# An antibody Fv against dynein light chain

The surface this antibody Fv covers on dynein light chain from *Trichoderma asperellum* centers on a charged stretch of helix carrying R55, D58, E59, R60 and K61. It extends to the loop residues G62 and P63, the strand residue T64, and E31 in another helical segment. All structures and outcomes here are model predictions, so experiments might show different effects on binding.

Target sequence: MADRPADAVNVREKLEAQIKSADMTEDMQQECIEVAQEAMSKFTIEKDIAQHIKRTMDERKGPTWHCIVGRNFGSFVTHETKHFIYFYLGHCAILLFKTQ

Starting design: VH: QVQLTESGPGLVAPSQSLSITCTVSGFSDTKLLDHWVRQPPGKGLEWLVVIGYDGNAAYNSALKSRLSISKDNSKSQVFLKMNSLQTDDTAMYYCARSNAMEYWGQGTTLTVSS VL: DIELTQSPATLSVTPGDSVSLSCRASQSVDDSLHWYQQKSHESPRLLIKYADELESGIPSRFSGSGSGTDFTLSINSVETEDFGMYFCQQSYTSPSTFGGGTKLEIK

Predicted structure:
Amino acid sequence: MADRPADAVNVREKLEAQIKSADMTEDMQQECIEVAQEAMSKFTIEKDIAQHIKRTMDERKGPTWHCIVGRNFGSFVTHETKHFIYFYLGHCAILLFKTQ
Amino acid sequence: QVQLTESGPGLVAPSQSLSITCTVSGFSDTKLLDHWVRQPPGKGLEWLVVIGYDGNAAYNSALKSRLSISKDNSKSQVFLKMNSLQTDDTAMYYCARSNAMEYWGQGTTLTVSS
Amino acid sequence: DIELTQSPATLSVTPGDSVSLSCRASQSVDDSLHWYQQKSHESPRLLIKYADELESGIPSRFSGSGSGTDFTLSINSVETEDFGMYFCQQSYTSPSTFGGGTKLEIK
């Protein structure tokens, strides 16, 4: 993707994730990223992106997942062990974690 | 198309264990939750347990000590075990798939009687 | 555990009437509230997911509303095939729970 010499990185729609913090298995991290990439391909409003991500994770893993999508925010949350990821896709920061 | 089919013993004596199987077919997305729900004759629905495709499970609080759930993804089968059966465990037992339980099997009847 | 209270327990109507069924949660379940129909000797059938999203293949005379603790299933112009039991269910947190049901019967 990023290794195609003719393309400018900034014009591509598919975004690569930059993981900032995780307490999560590598397989689950990759799944969360793929869910987020799908959400961003379907929706442009940050609330709709977050809703899609949360609902997909609830449908796959069971409740209760929480998702915040934005550009610049601080956060301080309590989460279930091994169920926390914070990452960027392009300019979107995505906080995704499970409680209960 | 998509199909869920429960199979179980039908009749079991008190104090014995229930083992029932849900066989699932026709799904292109297998990363979905599987639930067991029961319904005593003439009564409402009681949620029992859920398992995810990765094997993580959550249980009805009142029945947790008697329930276990497992799955075999290679066979598309989900297994429910319930120990120490009593006559009030007599019910229709359903499996259902997805978080909002979009897909249901036809159910299998369990009668617990001497 | 989150308790769901459905009312009324029984609702007797004539085909063509419009009705509303209530589901009240003991604490907020946000929009994670789903509605099912169950006819005699059949499995439950999902009607409405996430409070107000009509399931594919369900007639548009069914609709849902509410959030938090108070939810309503509405049937506009009841048809003869609509008689049966209706259940709500929350998937907001474990353990998931069902309401006690509302029986919709012919007057």

Binder residues carry H: for the heavy chain or L: for the light chain, and target residues have no prefix. Numbering is sequential along each chain, with no antibody scheme applied.

At the start, H:L33 lies along E59, K61 and G62, H:K31 rests against R60, and H:Y53 hydrogen-bonds to E31 and K61. Salt bridges join H:D54 to K61, and L:D31 and L:E53 to R55. Each trial makes one substitution in the current lead, the best design up to that point.

## Trial 1: H:G52S

Q: What happens when H:G52S adds a small side chain to CDR-H2?

A: The design ranks better and becomes the current lead. Glycine only grazes R60, whereas serine also brushes K61. Nearby, H:L32 settles against E59, and the H:L33 backbone gains a hydrogen bond to it. The benefit may come partly from this closer seating of CDR-H1.

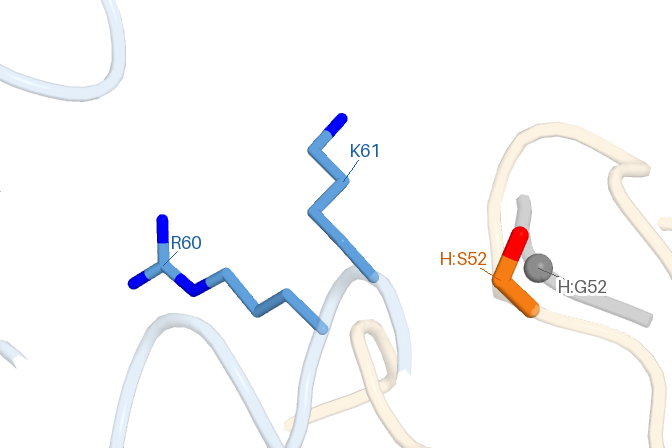
H:G52S beside R60 and K61, with the old residue in gray, the new one in orange and target residues in blue. Only one of the repeated predictions is pictured each time, with dashes for its possible hydrogen bonds; the text follows the consensus of the predictions, so the two can differ.

## Trial 2: L:Y50W

Q: How does L:Y50W, which enlarges an aromatic ring in CDR-L2, fare?

A: It ranks far worse than the current lead. Tryptophan lies against R55 as tyrosine does, but H:L33 loses a backbone hydrogen bond to E59. The larger ring may shift the Fv enough to disturb the heavy chain's contacts.

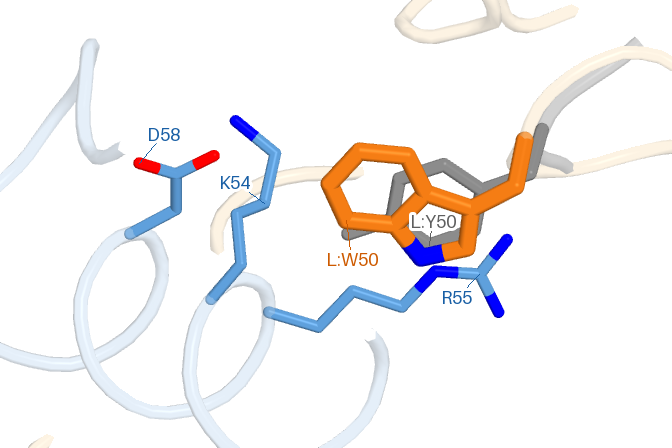
L:Y50W with target residues K54, R55 and D58.

## Trial 3: L:Y50E

Q: What does L:Y50E do by placing an acid beside R55?

A: It is predicted to be very harmful. Glutamate still contacts R55, but the L:D31 salt bridge to that arginine disappears, and H:L33 loses packing and a backbone hydrogen bond with E59. With L:D31 and L:E53 already there, another acid may crowd like charges together.

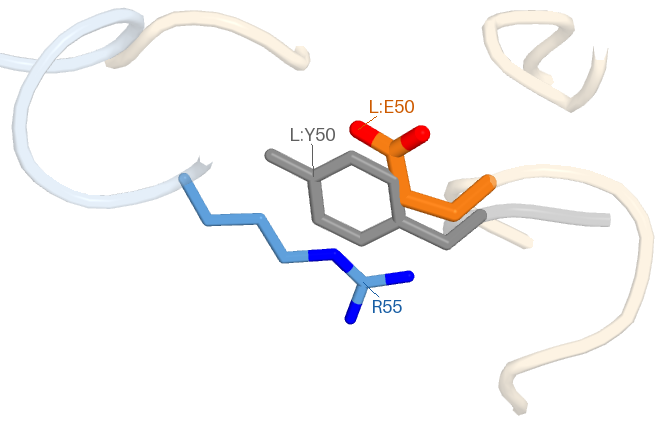
L:Y50E next to target R55.

## Trial 4: H:S98N

Q: H:S98N exchanges a hydroxyl for an amide in CDR-H3. What follows?

A: The variant ranks far worse. Either residue only skims E59. Although L:Y50 gains a hydrogen bond to E59, that glutamate loses its packing with H:L32 and hydrogen bonds from the H:L33 and H:N99 backbones. The larger side chain seems to unsettle the loops around it.

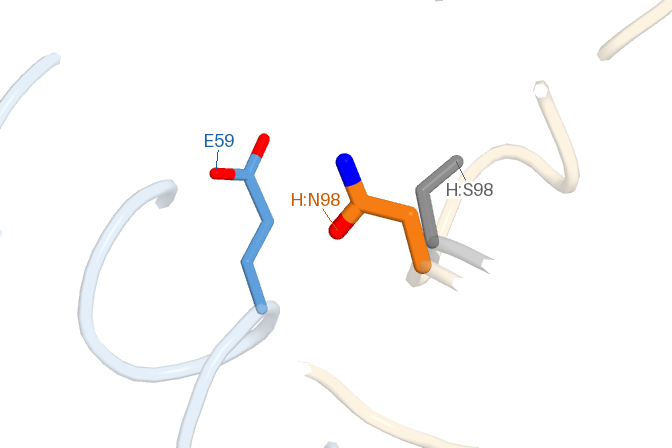
H:S98N near target E59.

## Trial 5: L:S94G

Q: What is the effect of removing a CDR-L3 side chain with L:S94G?

A: The substitution is predicted to be harmful. Serine lightly touches P63, and glycine lightly touches P63 and T64, while H:L33 loses a backbone hydrogen bond to E59. Glycine's flexibility may leave the loop less well set.

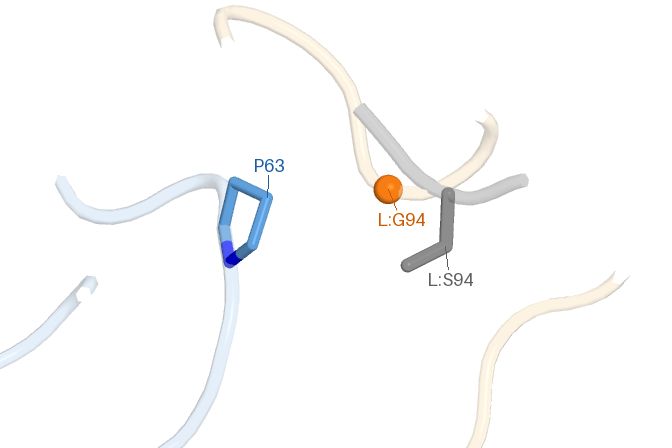
L:S94G beside target P63.

## Trial 6: H:S52Q

Q: Where does H:S52Q, a longer polar side chain in CDR-H2, rank?

A: It ranks far worse. Serine sits at the edge of R60 and K61, but the glutamine variant cannot be placed reliably, so its contacts are unknown. A shortage of room is one plausible cause.

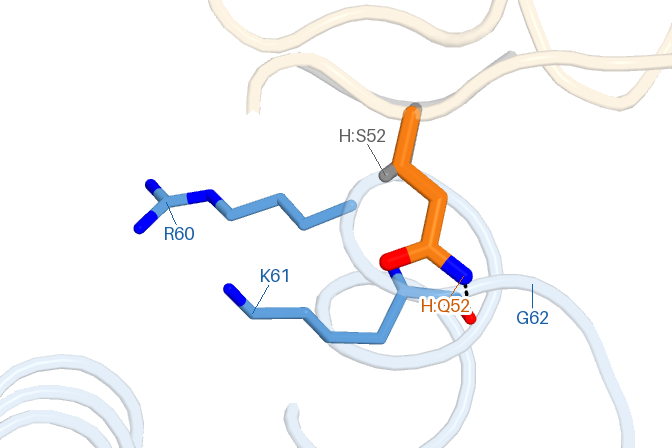
H:S52Q with target residues R60, K61 and G62.

## Trial 7: H:S98P

Q: How does CDR-H3 respond to the proline of H:S98P?

A: The design ranks worse. Proline meets E59 more fully than serine does. Target R60 gains a salt bridge with H:D29 and contact with H:L33, and is no longer close to the positive charge of H:K31. However, E59 loses H:L32 packing and a hydrogen bond from the H:L33 backbone, which appears to outweigh those gains.

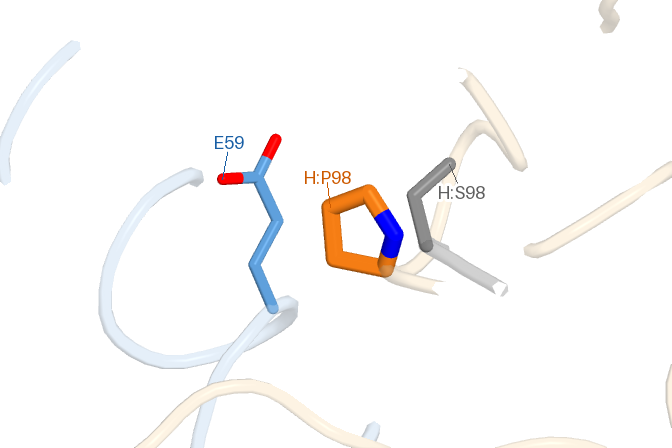
H:S98P next to target E59.

## Trial 8: H:L33K

Q: H:L33K puts a positive charge in CDR-H1, near the acidic D58 and E59. What is the result?

A: The change is predicted to be harmful. Lysine hydrogen-bonds to the D58 backbone and keeps some contact with E59. It gives up leucine's main-chain-to-main-chain hydrogen bond with E59 and its fit against G62, and H:N99 loses packing with E59. Shape may matter more here than complementary charge.

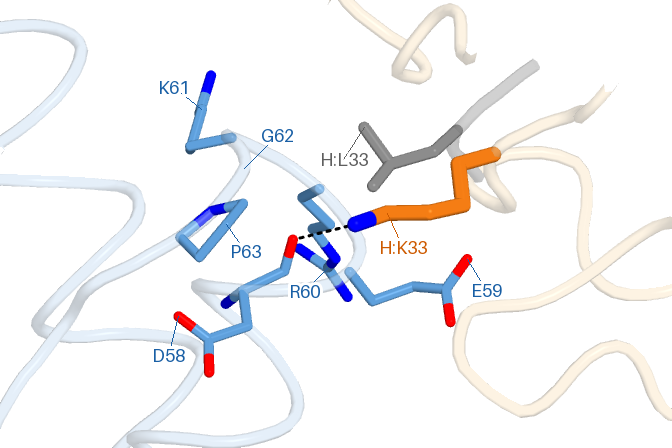
H:L33K along target residues D58 through P63.

## Trial 9: H:K31Y

Q: What comes of H:K31Y, which trades a CDR-H1 charge for an aromatic ring?

A: It ranks far worse. Lysine rests against R60 despite their like charges, while tyrosine yields no dependable model of the complex. The contacts leave the cause open, but removing an apparent repulsion does not guarantee a gain.

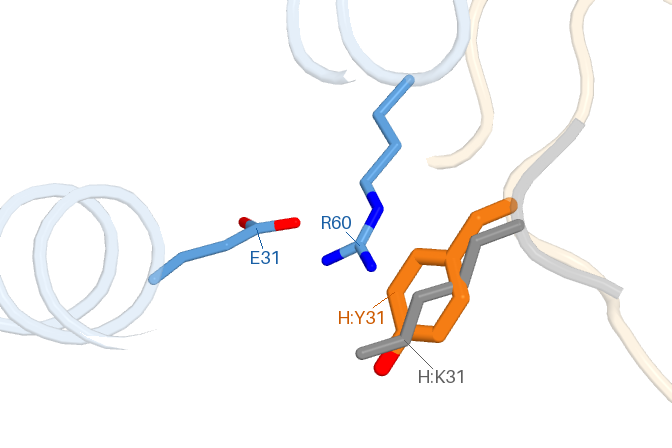
H:K31Y with target residues E31 and R60.

## Trial 10: L:P95L

Q: What happens when L:P95L replaces a proline in CDR-L3?

A: The substitution is predicted to be helpful, and it joins H:G52S in the current lead. Neither residue has a consistent contact with the target, and H:N99 loses packing with E59, so the contacts do not explain the gain. Releasing proline's backbone constraint might let the loop settle differently.

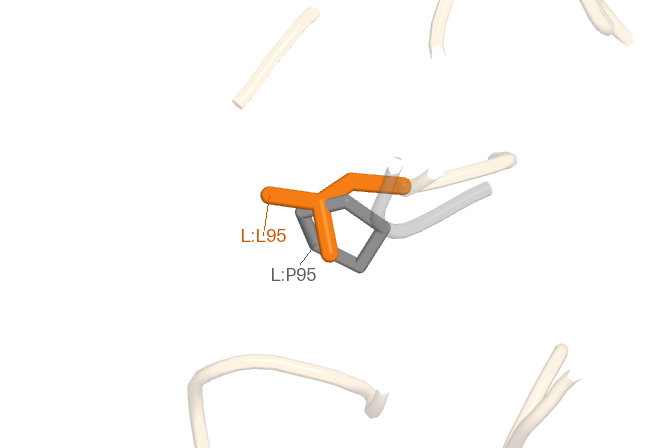
L:P95L, with no target residue near enough to be drawn.

## Trial 11: H:S52G

Q: With L:L95 in place, how does the reversion H:S52G compare?

A: It ranks far worse than the current lead. Serine now sits snugly against K61, whereas glycine manages only a glancing contact with R60. As in trial 1, a small side chain seems to fill useful space.

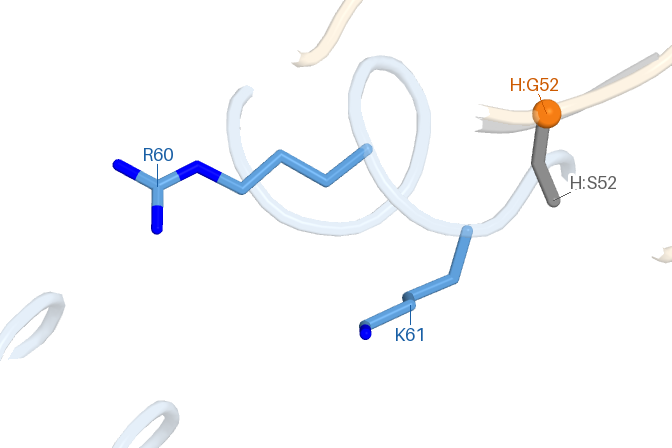
H:S52G beside target R60 and K61.

## Trial 12: L:Y92W

Q: What does the larger ring of L:Y92W do in CDR-L3?

A: It is predicted to be harmless, ranking about the same, and the current lead keeps tyrosine. Tryptophan preserves the backbone hydrogen bond to T64 and adds packing against T64 and target H66. A main-chain bond can survive a side-chain swap, which may explain the tolerance, but the added contact brings no clear benefit.

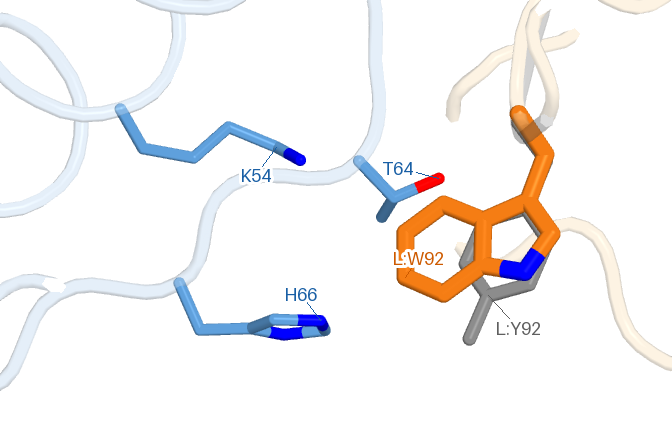
L:Y92W with target residues K54, T64 and H66.

## Trial 13: H:S52K

Q: How does H:S52K, a long basic side chain in CDR-H2, fare?

A: It is predicted to be very harmful. Serine fits against K61, while the lysine variant has no trustworthy placement. Repulsion from R60 and K61 could contribute, although neutral glutamine also ranks far worse, suggesting that length is a shared problem.

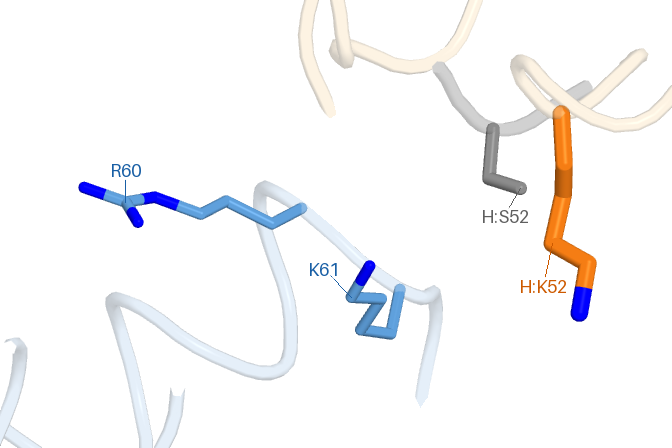
H:S52K near target R60 and K61.

## Trial 14: H:S98I

Q: H:S98I brings a branched hydrophobic residue into CDR-H3. Where does it rank?

A: It ranks far worse. Isoleucine presses more closely on E59, H:L33 reaches R60, and hydrogen bonds form from H:N99 to the D58 backbone and from L:Y50 to E59. The like-charge pairing of H:K31 and R60 also goes. Yet, as with asparagine and proline, E59 loses H:L32 packing and an H:L33 backbone hydrogen bond, suggesting that serine's small size preserves this arrangement.

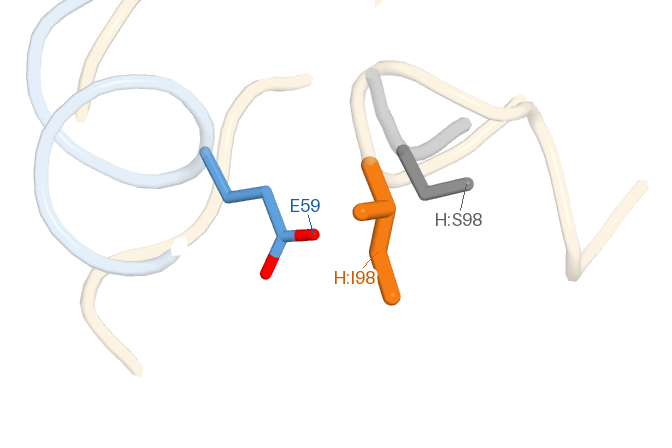
H:S98I beside target E59.

## Trial 15: H:L32I

Q: What is the effect of moving a side-chain branch in CDR-H1 with H:L32I?

A: The design ranks worse. Both isomers lie against E59, so the contacts offer no explanation. Branching nearer the backbone may suit this loop less well.

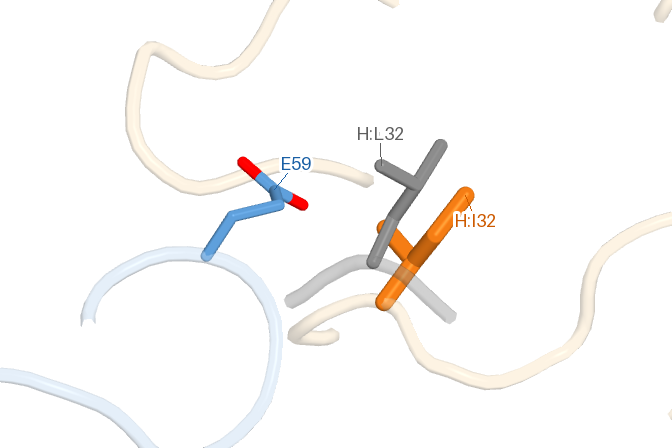
H:L32I next to target E59.

## Trial 16: H:L33F

Q: What follows when H:L33F makes this CDR-H1 position aromatic?

A: The substitution is predicted to be very harmful. Leucine nestles against E59 and G62 while its backbone hydrogen-bonds to E59. With phenylalanine the arrangement of the complex is uncertain, perhaps because the ring is too bulky for so close an approach.

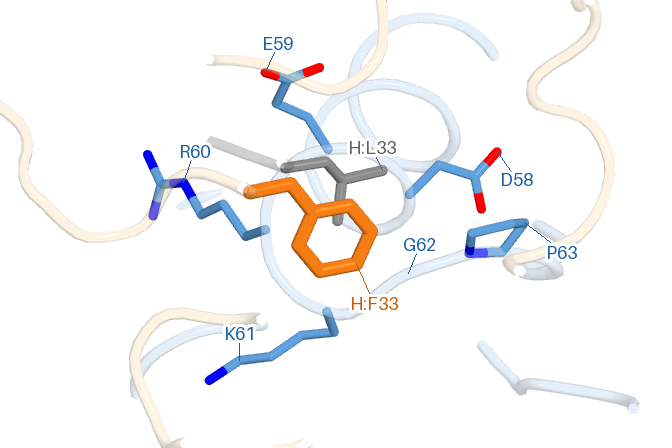
H:L33F along target residues D58 through P63.

## Trial 17: L:T93S

Q: How does removing a methyl group from CDR-L3 with L:T93S affect the design?

A: Its rank is essentially unchanged, and the current lead keeps threonine. Both residues merely brush P63 and T64, so the methyl group probably contributes little. L:Y92 gains packing against T64 without an evident advantage.

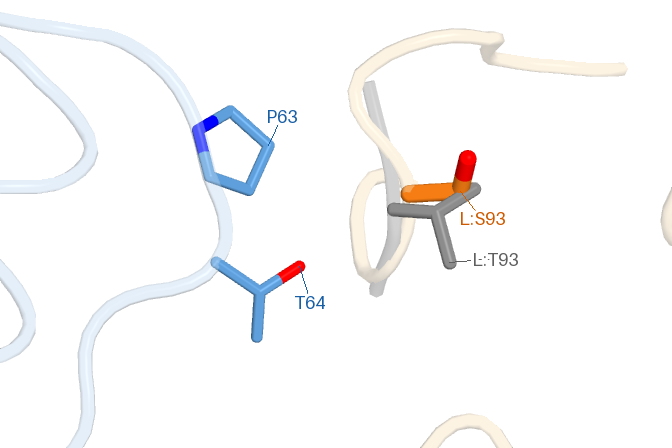
L:T93S near target P63 and T64.

## The final design

The best design carries H:G52S and L:P95L. It ranks far better than the start, and its interface is predicted with confidence.

Final sequence: VH: QVQLTESGPGLVAPSQSLSITCTVSGFSDTKLLDHWVRQPPGKGLEWLVVISYDGNAAYNSALKSRLSISKDNSKSQVFLKMNSLQTDDTAMYYCARSNAMEYWGQGTTLTVSS VL: DIELTQSPATLSVTPGDSVSLSCRASQSVDDSLHWYQQKSHESPRLLIKYADELESGIPSRFSGSGSGTDFTLSINSVETEDFGMYFCQQSYTSLSTFGGGTKLEIK

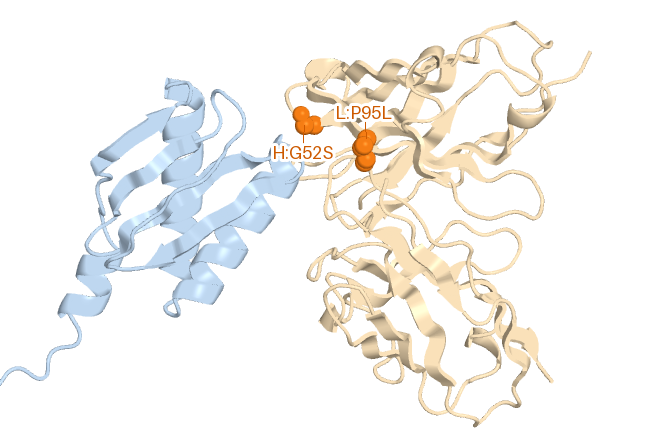
The whole final complex, with the target in pale blue, the binder in pale orange and the side chains changed by H:G52S and L:P95L as orange spheres.

## What this target wants from a binder

The predictions favor a close fit around E59, with backbone hydrogen bonds from H:L33 and H:N99 and leucine side chains at H:32 and H:33. They prefer serine at H:98, where every larger replacement tried disturbs that fit. They also prefer serine at H:52 beside K61, where glycine seems too small and glutamine and lysine too long.

Around this center, the modelled interface pairs acids with the target's bases: H:D54 with K61, and L:D31 and L:E53 with R55. Among the residues tried, tyrosine is favored at L:50 against R55, and lysine at H:31 despite the nearby R60. In CDR-L3, L:S94 hydrogen-bonds to the P63 backbone, the L:Y92 backbone bonds to T64, and leucine is preferred to proline at L:95. Both L:92 and L:93 tolerate a conservative change.

The predictions argue against adding bulk near E59 and K61, choosing residues by charge alone, and gaining new contacts at the expense of the backbone hydrogen bonds to E59.